# Shaping a nanobody against a DUF1893 protein

The target is a DUF1893 domain-containing protein, and the binder is a nanobody, numbered sequentially along its chain rather than by an antibody scheme.

Target: MNLNKFIARRDNKIFYCSNEIGVKPILSKLNENIDFYKDADIEDTVVGKAAACLYVLAKIKYVYAHTLSETAKIYLENNNVSFKYDELVKEIRNRTNTDICPLEKSVIHIDDPVAAKIALENTIKELMNLKKAKSK

Starting design: QVKLQESGGGLVQPGESLTLSCAVSVRDSSIHSVGWYRQAPGKQREMVASILSNGATNYLDSVKGRFTVSRDNTKNTVKLQMNSLKPEDTAIYYCNALIFSADGLDDYWGQGTQVTVSS

The predicted pose of the binder on its target:
Amino acid sequence: MNLNKFIARRDNKIFYCSNEIGVKPILSKLNENIDFYKDADIEDTVVGKAAACLYVLAKIKYVYAHTLSETAKIYLENNNVSFKYDELVKEIRNRTNTDICPLEKSVIHIDDPVAAKIALENTIKELMNLKKAKSK
Amino acid sequence: QVKLQESGGGLVQPGESLTLSCAVSVRDSSIHSVGWYRQAPGKQREMVASILSNGATNYLDSVKGRFTVSRDNTKNTVKLQMNSLKPEDTAIYYCNALIFSADGLDDYWGQGTQVTVSS
């Protein structure tokens, strides 16, 4: 059983891992230290373009994605980040499989990884605010 | 209620210019981005230009330097200035808005406006 959904290694030794999915393990550490993942080997469960933009910004060495989206593959290739994957999918879908994941939609046309990070943070903030308004 | 209305299409000769406008009507919702897409007969729809709420812009490579997307906040419109038009730019042009909802980002589309560049 795989207990970790996200694993970061340097020199074949784990220095960080998380059971959180999506972009949260990446964003939280980049906001504390932009170099936290620099030159790291990453293993991640699902990599869409949102995660790929953050990996380019983080200057990782390599990512092994269990599932990789086609847009992420093209983005990693265009930005010279080494990768492998078990499964290639056309797109990352939302939880209900009714639409593309909103974080993927947020960055689908953004090439600059700094601009992508800003867009992702804004989208997360806006979606959280809308959920809070409905819960009251 | 979200409503999008395009205008400004027409028939022009190569090298001429057109300006497309998208009137965006939104109540009580935040806009993520507004974009222009086009679809030529027999081709897949493709993004041409987009502008995010913070003003950042993105362009299809084949239109960079010829097309400019901008926002006029006083009229709630997004414009696409199309210069140096080519027959290859002939298509129906659609305005798209991504609008925040509690469940994510919802797409809204206008009806489209025809741009024809004579060969």
């Amino acid at each position: 059983m795989n207990l970790n959904k996200f694993i970061a290694r340097r020199d074949n030794k784990i220095f960080y891992c998380s059971n959180e999915i999506g972009v949260k393990p990446i964003l939280s550490k980049l906001n504390e230290n932009i170099d936290f993942y620099k030159d790291a080997d990453i293993e991640d469960t699902v990599v869409g373009k949102a995660a790929a933009c953050l990996y380019v910004l983080a200057k990782i060495k390599y990512v092994y994605a269990h599932t990789l989206s086609e847009t992420a593959k093209i983005y990693l290739e265009n930005n010279n980040v080494s990768f492998k994957y078990d499964e290639l999918v056309k797109e990352i879908r939302n939880r209900t499989n009714t639409d593309i994941c909103p974080l993927e939609k947020s960055v689908i046309h953004i090439d600059d990884p700094v601009a992508a990070k800003i867009a992702l943070e804004n989208t997360i903030k806006e979606l959280m605010n809308l959920k809070k308004a409905k819960s009251k | 209620q979200v409503k999008l209305q395009e205008s400004g299409g027409g028939l022009v000769q190569p090298g001429e210019s057109l300006t497309l406008s998208c009137a965006v009507s939104v109540r009580d919702s935040s806009i993520h981005s507004v974009g222009w897409y086009r679809q030529a007969p027999g081709k897949q729809r493709e993004m041409v230009a987009s502008i995010l709420s913070n003003g950042a812009t993105n362009y299809l490579d084949s239109v960079k330097g010829r097309f400019t997307v901008s926002r006029d906040n006083t009229k709630n419109t997004v414009k696409l200035q199309m210069n140096s038009l080519k027959p290859e730019d002939t298509a129906i042009y659609y305005c798209n808005a991504l609008i925040f909802s509690a469940d994510g980002l919802d797409d809204y589309w206008g009806q489209g406006t025809q741009v024809t560049v004579s060969s």

The nanobody sits against a largely helical surface. In CDR3, its Phe100 lies on the target's Thr123, Glu126 and Leu127, while its Leu105 and Asp107 engage the target's Lys105. Its His32, in CDR1, hydrogen-bonds to the target's Ser106. Its framework residues Tyr37 and Met47, with Asn58 of CDR2, meet the target loop bearing His109 and Ile110.

All structures and binding effects here are computed, drawn from a model's judgment of each interface rather than from measurement. Each round mutates the reference, the best design so far, beginning with the starting design.

## Round 1: positions 102 and 105

The binder's alanine 102 and leucine 105 both become phenylalanine. Ala102 touches the target's Lys134; Leu105 rests on the target's Lys105 and Ser106, with a backbone hydrogen bond to that lysine.

This variant is predicted to bind far less avidly than the reference. The model cannot place it reliably, and either ring may be too bulky.

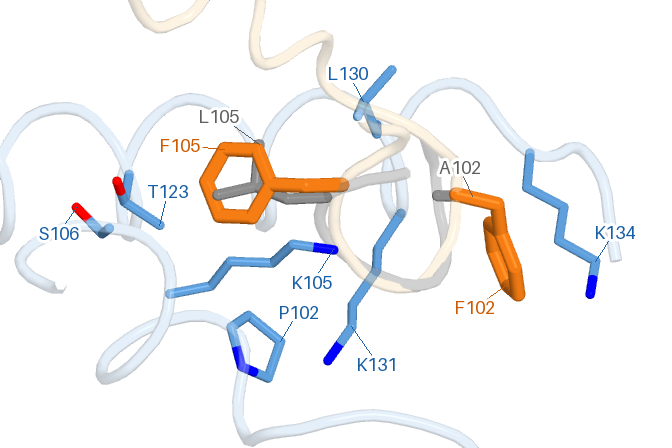
Binder Phe102 and Phe105 near target Lys105, Ser106 and Lys134, with old side chains gray, new ones orange and target residues blue. Each close-up shows one of several predicted models, with close polar atoms joined by dashes; some don't hold up in repeat predictions, and the text doesn't count them.

## Round 2: positions 100 and 105

The binder's phenylalanine 100 changes to leucine and leucine 105 to valine. The old residues cover the target's Thr123, Glu126 and Leu127, and its Lys105 and Ser106, respectively.

Predicted binding worsens sharply, and no dependable arrangement emerges. Both replacements are hydrophobic, so shape may matter: valine branches near the backbone and lacks leucine's reach.

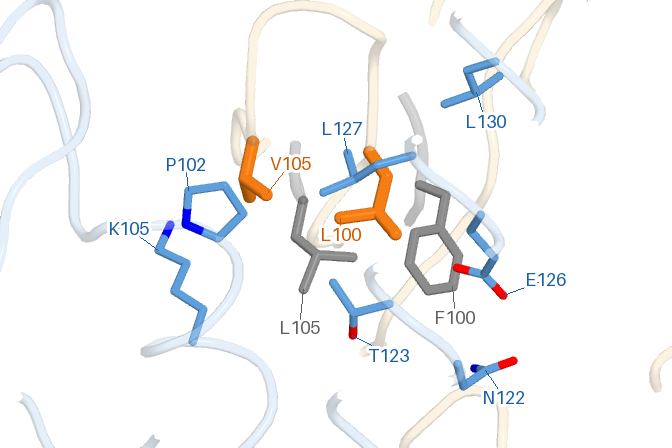
Binder Leu100 and Val105 with target Lys105, Thr123, Glu126 and Leu127.

## Round 3: positions 58 and 100

The binder's asparagine 58, which lies against the target's Ile110, mutates to tyrosine. Its phenylalanine 100, on the helix carrying the target's Leu127, mutates to asparagine.

The computed binding verdict is strongly unfavorable, with the docking left uncertain. An amide may suit that partly nonpolar patch poorly, or tyrosine may crowd the loop.

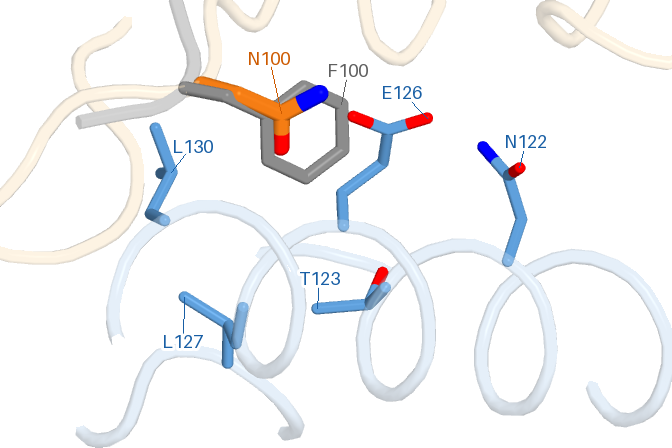
Binder Asn100 beside target Thr123, Glu126 and Leu127.

## Round 4: positions 58 and 107

The binder takes asparagine 58 to methionine and aspartate 107 to glutamate. Asn58 contacts the target's Ile110, and Asp107 forms a salt bridge with the target's Lys105.

The model expects binding to fall steeply and settles on no clear complex. Methionine could suit isoleucine and glutamate keeps the charge, so the contacts offer no ready explanation.

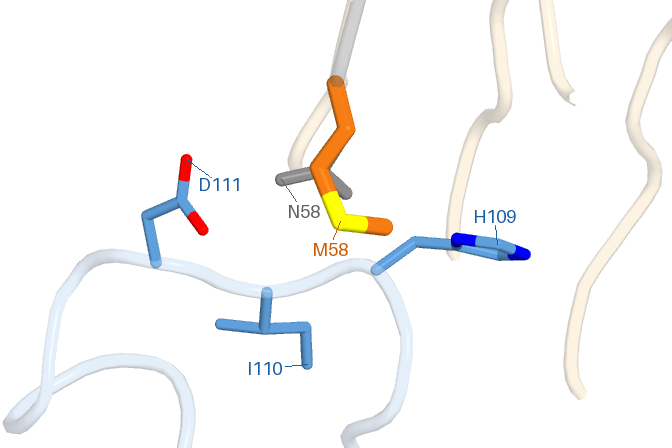
Binder Met58, overlaid on the reference pose, near target His109, Ile110 and Asp111.

## Round 5: positions 32 and 100

Next come the binder's histidine 32 to phenylalanine and phenylalanine 100 to valine. His32 hydrogen-bonds to the target's Ser106, and Phe100 spans the target's Thr123, Glu126 and Leu127.

Grafting these onto the reference greatly loosens its predicted grip, and its placement becomes doubtful. Phenylalanine cannot make histidine's side-chain hydrogen bond, a possible cause that this pair does not isolate.

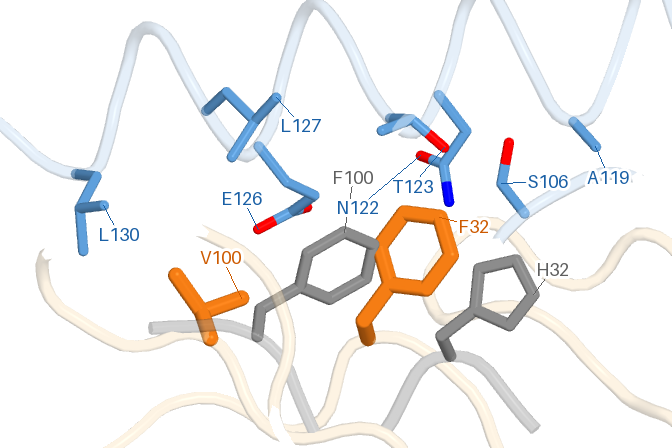
Binder Phe32 and Val100 with target Ser106, Thr123, Glu126 and Leu127.

## Round 6: positions 101 and 105

The binder is altered by serine 101 to glutamate and leucine 105 to threonine. Ser101 only grazes the target's Leu127 and Leu130, while Leu105 leans on the target's Lys105 and Ser106.

Its modelled grip is thereby much loosened, with no trustworthy pose. A charge beside two leucines may be costly, and a third replacement for Leu105 has now accompanied a loss.

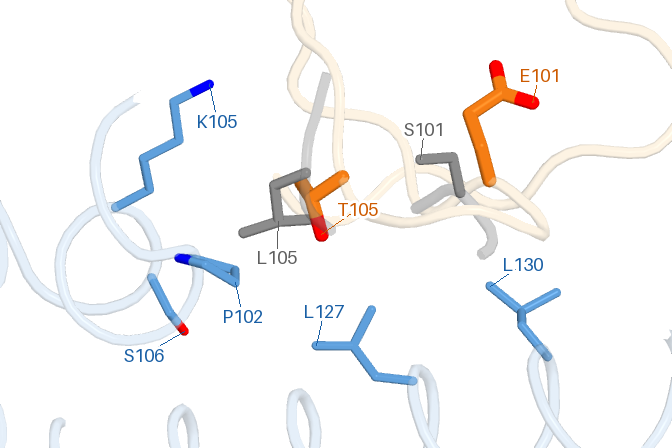
Binder Glu101 and Thr105, overlaid on the reference pose, near target Lys105, Ser106, Leu127 and Leu130.

## Round 7: positions 32 and 107

The binder's histidine 32 becomes tyrosine and aspartate 107 becomes histidine. The originals make polar contacts with the target's Ser106 and Lys105, respectively.

The variant is expected to bind much less avidly than the reference, and its orientation is unresolved. Histidine lacks the negative charge a salt bridge to lysine needs, and tyrosine may be oversized.

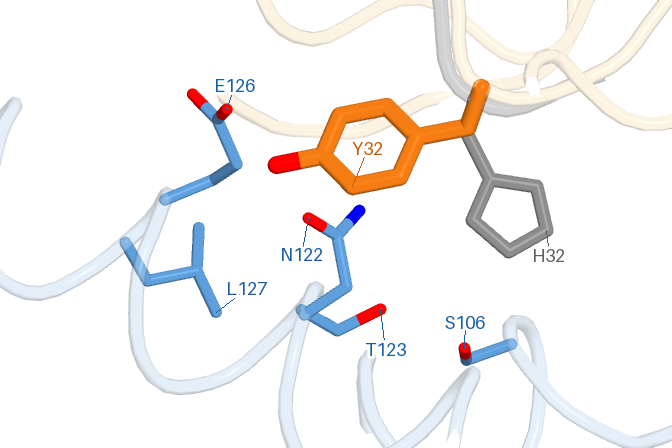
Binder Tyr32, overlaid on the reference pose, near target Ser106, Thr123 and Glu126.

## Round 8: positions 100 and 102

The binder's phenylalanine 100 changes to valine and alanine 102 to glutamate. Phe100 covers the target's Thr123, Glu126 and Leu127; Ala102 touches the target's Lys134.

Predicted binding improves, and this design becomes the reference. Val100 lies on the target's Glu126 and Leu130, while Glu102 keeps contact with Lys134 and adds a salt bridge to it. The binder's His32 and Leu105 both leave the target's Ser106; His32 now touches the target's Thr123 and hydrogen-bonds to its Glu126.

The charge pair may help, and the smaller valine may give His32 room, though neither mutation can be credited alone. Since Val100 also appears in round 5, its effect seems to depend on the accompanying residues.

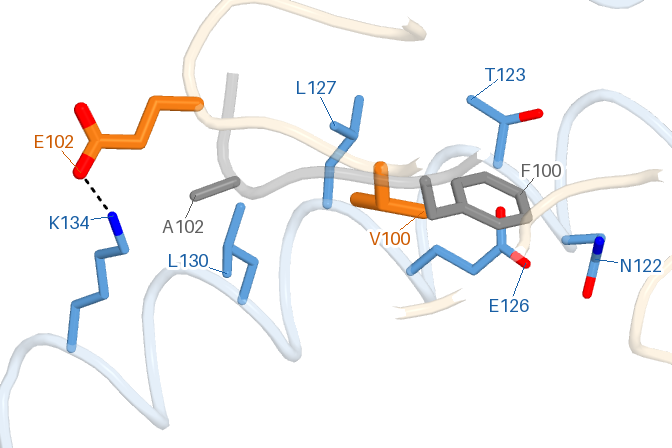
Binder Val100 and Glu102 with target Glu126, Leu130 and Lys134.

## Round 9: positions 54 and 98

The binder's asparagine 54, resting on the target's Asn122, mutates to tyrosine. Its leucine 98, against the target's Lys105, mutates to glutamate.

The computed verdict on binding is heavily unfavorable, with no credible docking. Glutamate might seem a natural partner for lysine, but this position may need nonpolar contact with lysine's hydrocarbon stem. Tyrosine's bulk is another suspect.

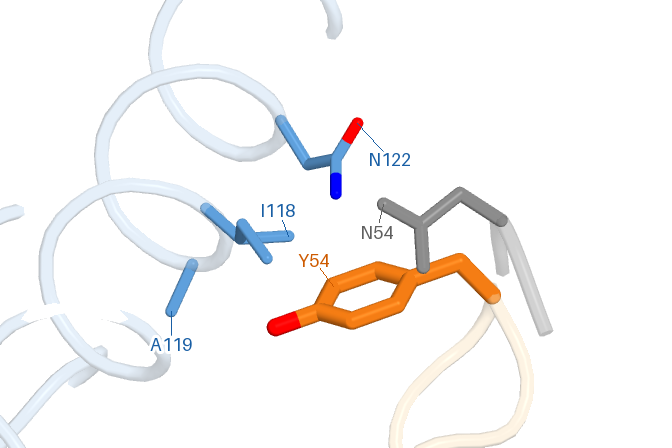
Binder Tyr54 near target Ile118, Ala119 and Asn122.

## Round 10: positions 52 and 102

The binder takes leucine 52 to alanine and glutamate 102 to serine. Leu52 covers the target's Ala119, and Glu102 pairs with the target's Lys134.

The model expects a large fall in binding and cannot seat the nanobody with confidence. Shortening both side chains plausibly sacrifices a hydrophobic contact and a salt bridge together.

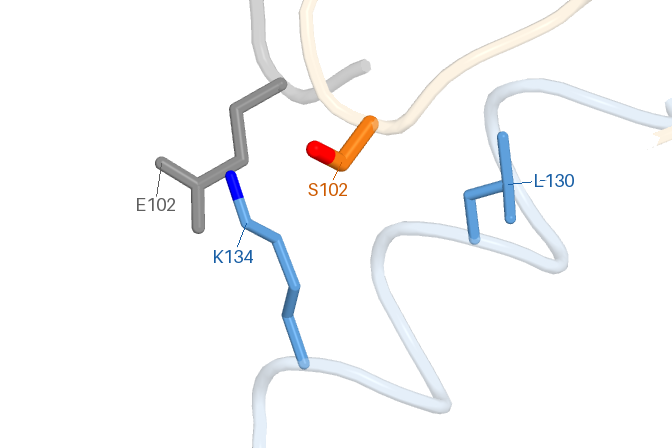
Binder Ser102 near target Leu130 and Lys134.

## Round 11: positions 52 and 98

Here the binder's leucine 52 becomes asparagine and leucine 98 becomes glutamate. The leucines touch the target's Ala119 and Lys105, respectively.

Grafting this pair onto the reference markedly loosens its predicted hold and leaves the complex ill defined. Both mutations put polar groups where hydrocarbon sat, and shielding such groups from water is probably costly.

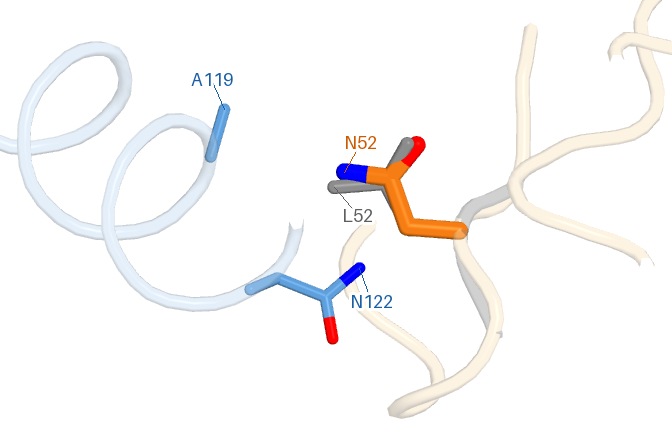
Binder Asn52, overlaid on the reference pose, beside target Ala119 and Asn122.

## Round 12: positions 98 and 102

The binder is altered by leucine 98 to proline and glutamate 102 to aspartate. Leu98 contacts the target's Lys105, while Glu102 reaches the target's Lys134.

The computed grip is far weaker, and the pose unreliable. Proline may distort the base of CDR3, and aspartate, though still negative, may fall short of the lysine.

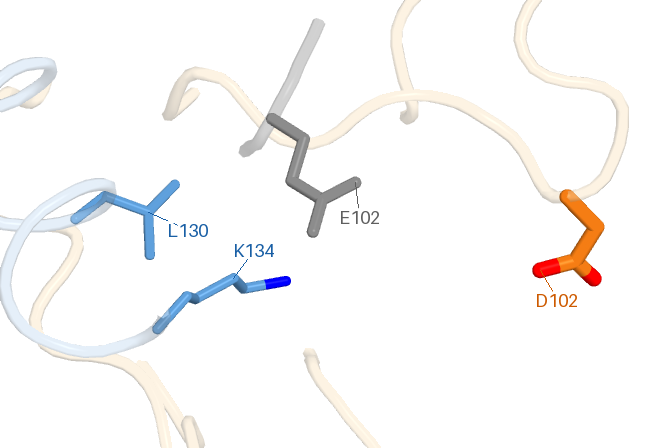
Binder Asp102, overlaid on the reference pose, near target Leu130 and Lys134.

## Round 13: positions 102 and 103

The binder's glutamate 102 and aspartate 103 both change to tyrosine. Glu102 bridges to the target's Lys134, and Asp103 makes a backbone hydrogen bond with the target's Asn94.

This binder should, by prediction, bind far less avidly than the reference, and no convincing placement appears. Trading two charges for large rings removes the possibility of that salt bridge and may reshape the loop.

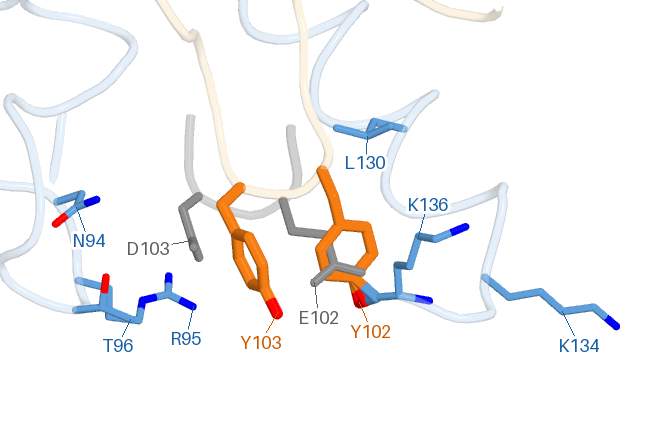
Binder Tyr102 and Tyr103 with target Asn94, Thr96 and Lys134.

## Round 14: positions 98 and 104

The binder's leucine 98 mutates to methionine and glycine 104 to alanine. Leu98 rests on the target's Lys105; Gly104 just brushes the target's Pro102 and Leu127.

Predicted binding improves greatly, making this the new reference. Met98 keeps the lysine contact, and Ala104 lightly touches the target's Asn94, Asp99 and Pro102. The binder's Asp103 now nestles against Asn94, its Asp107 no longer lies near the like-charged Asp99, and its His32 loses contact with the target's Thr123.

Flexible, nonpolar methionine may fit the lysine better, while alanine may steady the loop and ease charge repulsion. Their contributions cannot be separated.

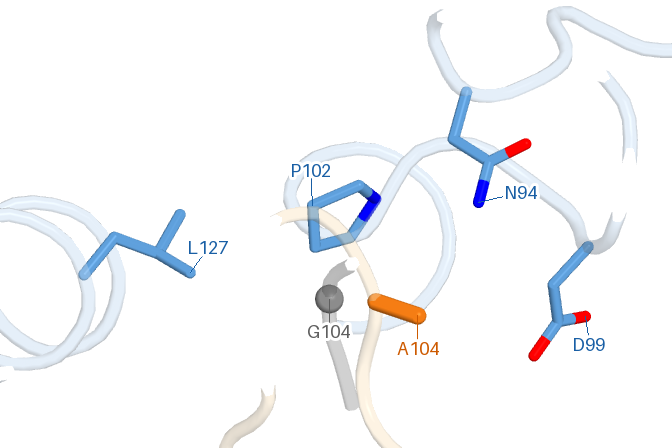
Binder Ala104 with target Asn94, Asp99, Pro102 and Leu127.

## Round 15: positions 58 and 107

The binder takes asparagine 58 to lysine and aspartate 107 to threonine. Asn58 touches the target's Ile110, and Asp107 pairs with the target's Lys105.

The computed binding verdict is very unfavorable, with no secure pose, so the reference stands. Threonine cannot keep the salt bridge, and a long charged lysine may fit poorly against isoleucine.

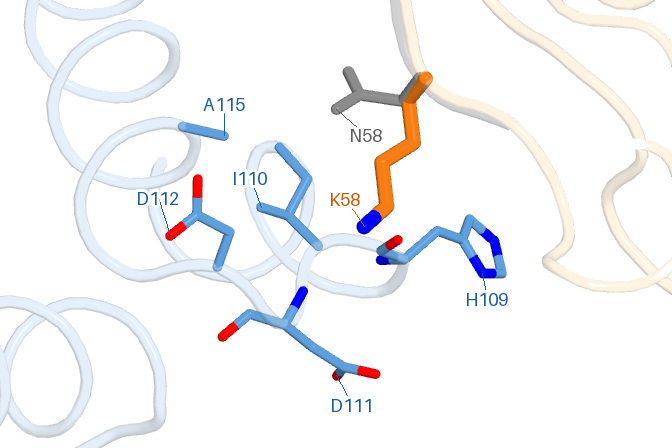
Binder Lys58, overlaid on the reference pose, near target His109, Ile110 and Asp111.

## What this target wants

The best design comes from round 14 and carries Met98, Val100, Glu102 and Ala104. It is predicted to bind far better than the start, with a confidently modelled interface.

Final design: QVKLQESGGGLVQPGESLTLSCAVSVRDSSIHSVGWYRQAPGKQREMVASILSNGATNYLDSVKGRFTVSRDNTKNTVKLQMNSLKPEDTAIYYCNAMIVSEDALDDYWGQGTQVTVSS

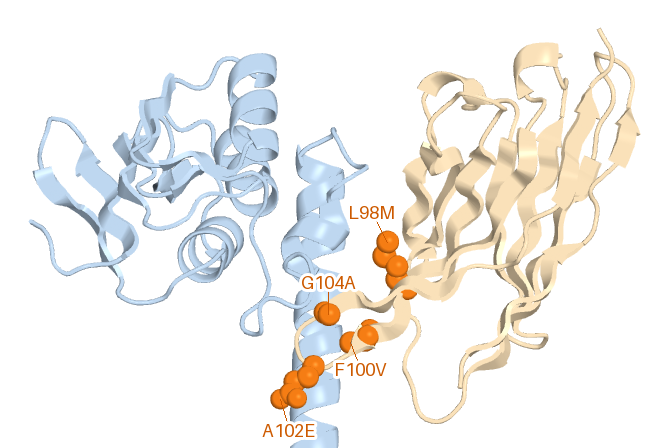
The final complex, with the target pale blue, the binder pale orange and side chains that differ from the start as orange spheres.

The predictions favor surrounding the target's Lys105 with nonpolar side chains at binder positions 98 and 105, methionine and leucine here, and an aspartate at 107. Along the target helix, they favor the binder's Leu52 on Ala119, Asn54 on Asn122 and compact Val100 on Glu126. The binder's His32 hydrogen-bonds to that glutamate, and its Ser53 to both Asn122 and Glu126.

The binder's Tyr37, Met47 and Asn58 cover the target's His109 and Ile110. Its Asp103, next to the small Ala104, hydrogen-bonds to the target's Asn94 and Thr96. Glutamate is the favored residue at binder position 102, although its salt bridge to the target's Lys134 is not among the final design's main contacts. The binder's Asp106 lies near the target's Asp99, a possible remaining repulsion.

The predictions disfavor new aromatic bulk, polar replacements at binder positions 52, 98 and 105, proline at 98, and changes to His32, Asn58 or Asp107. Because every mutation comes with a partner, these cautions are inferred from pairs rather than established for single residues.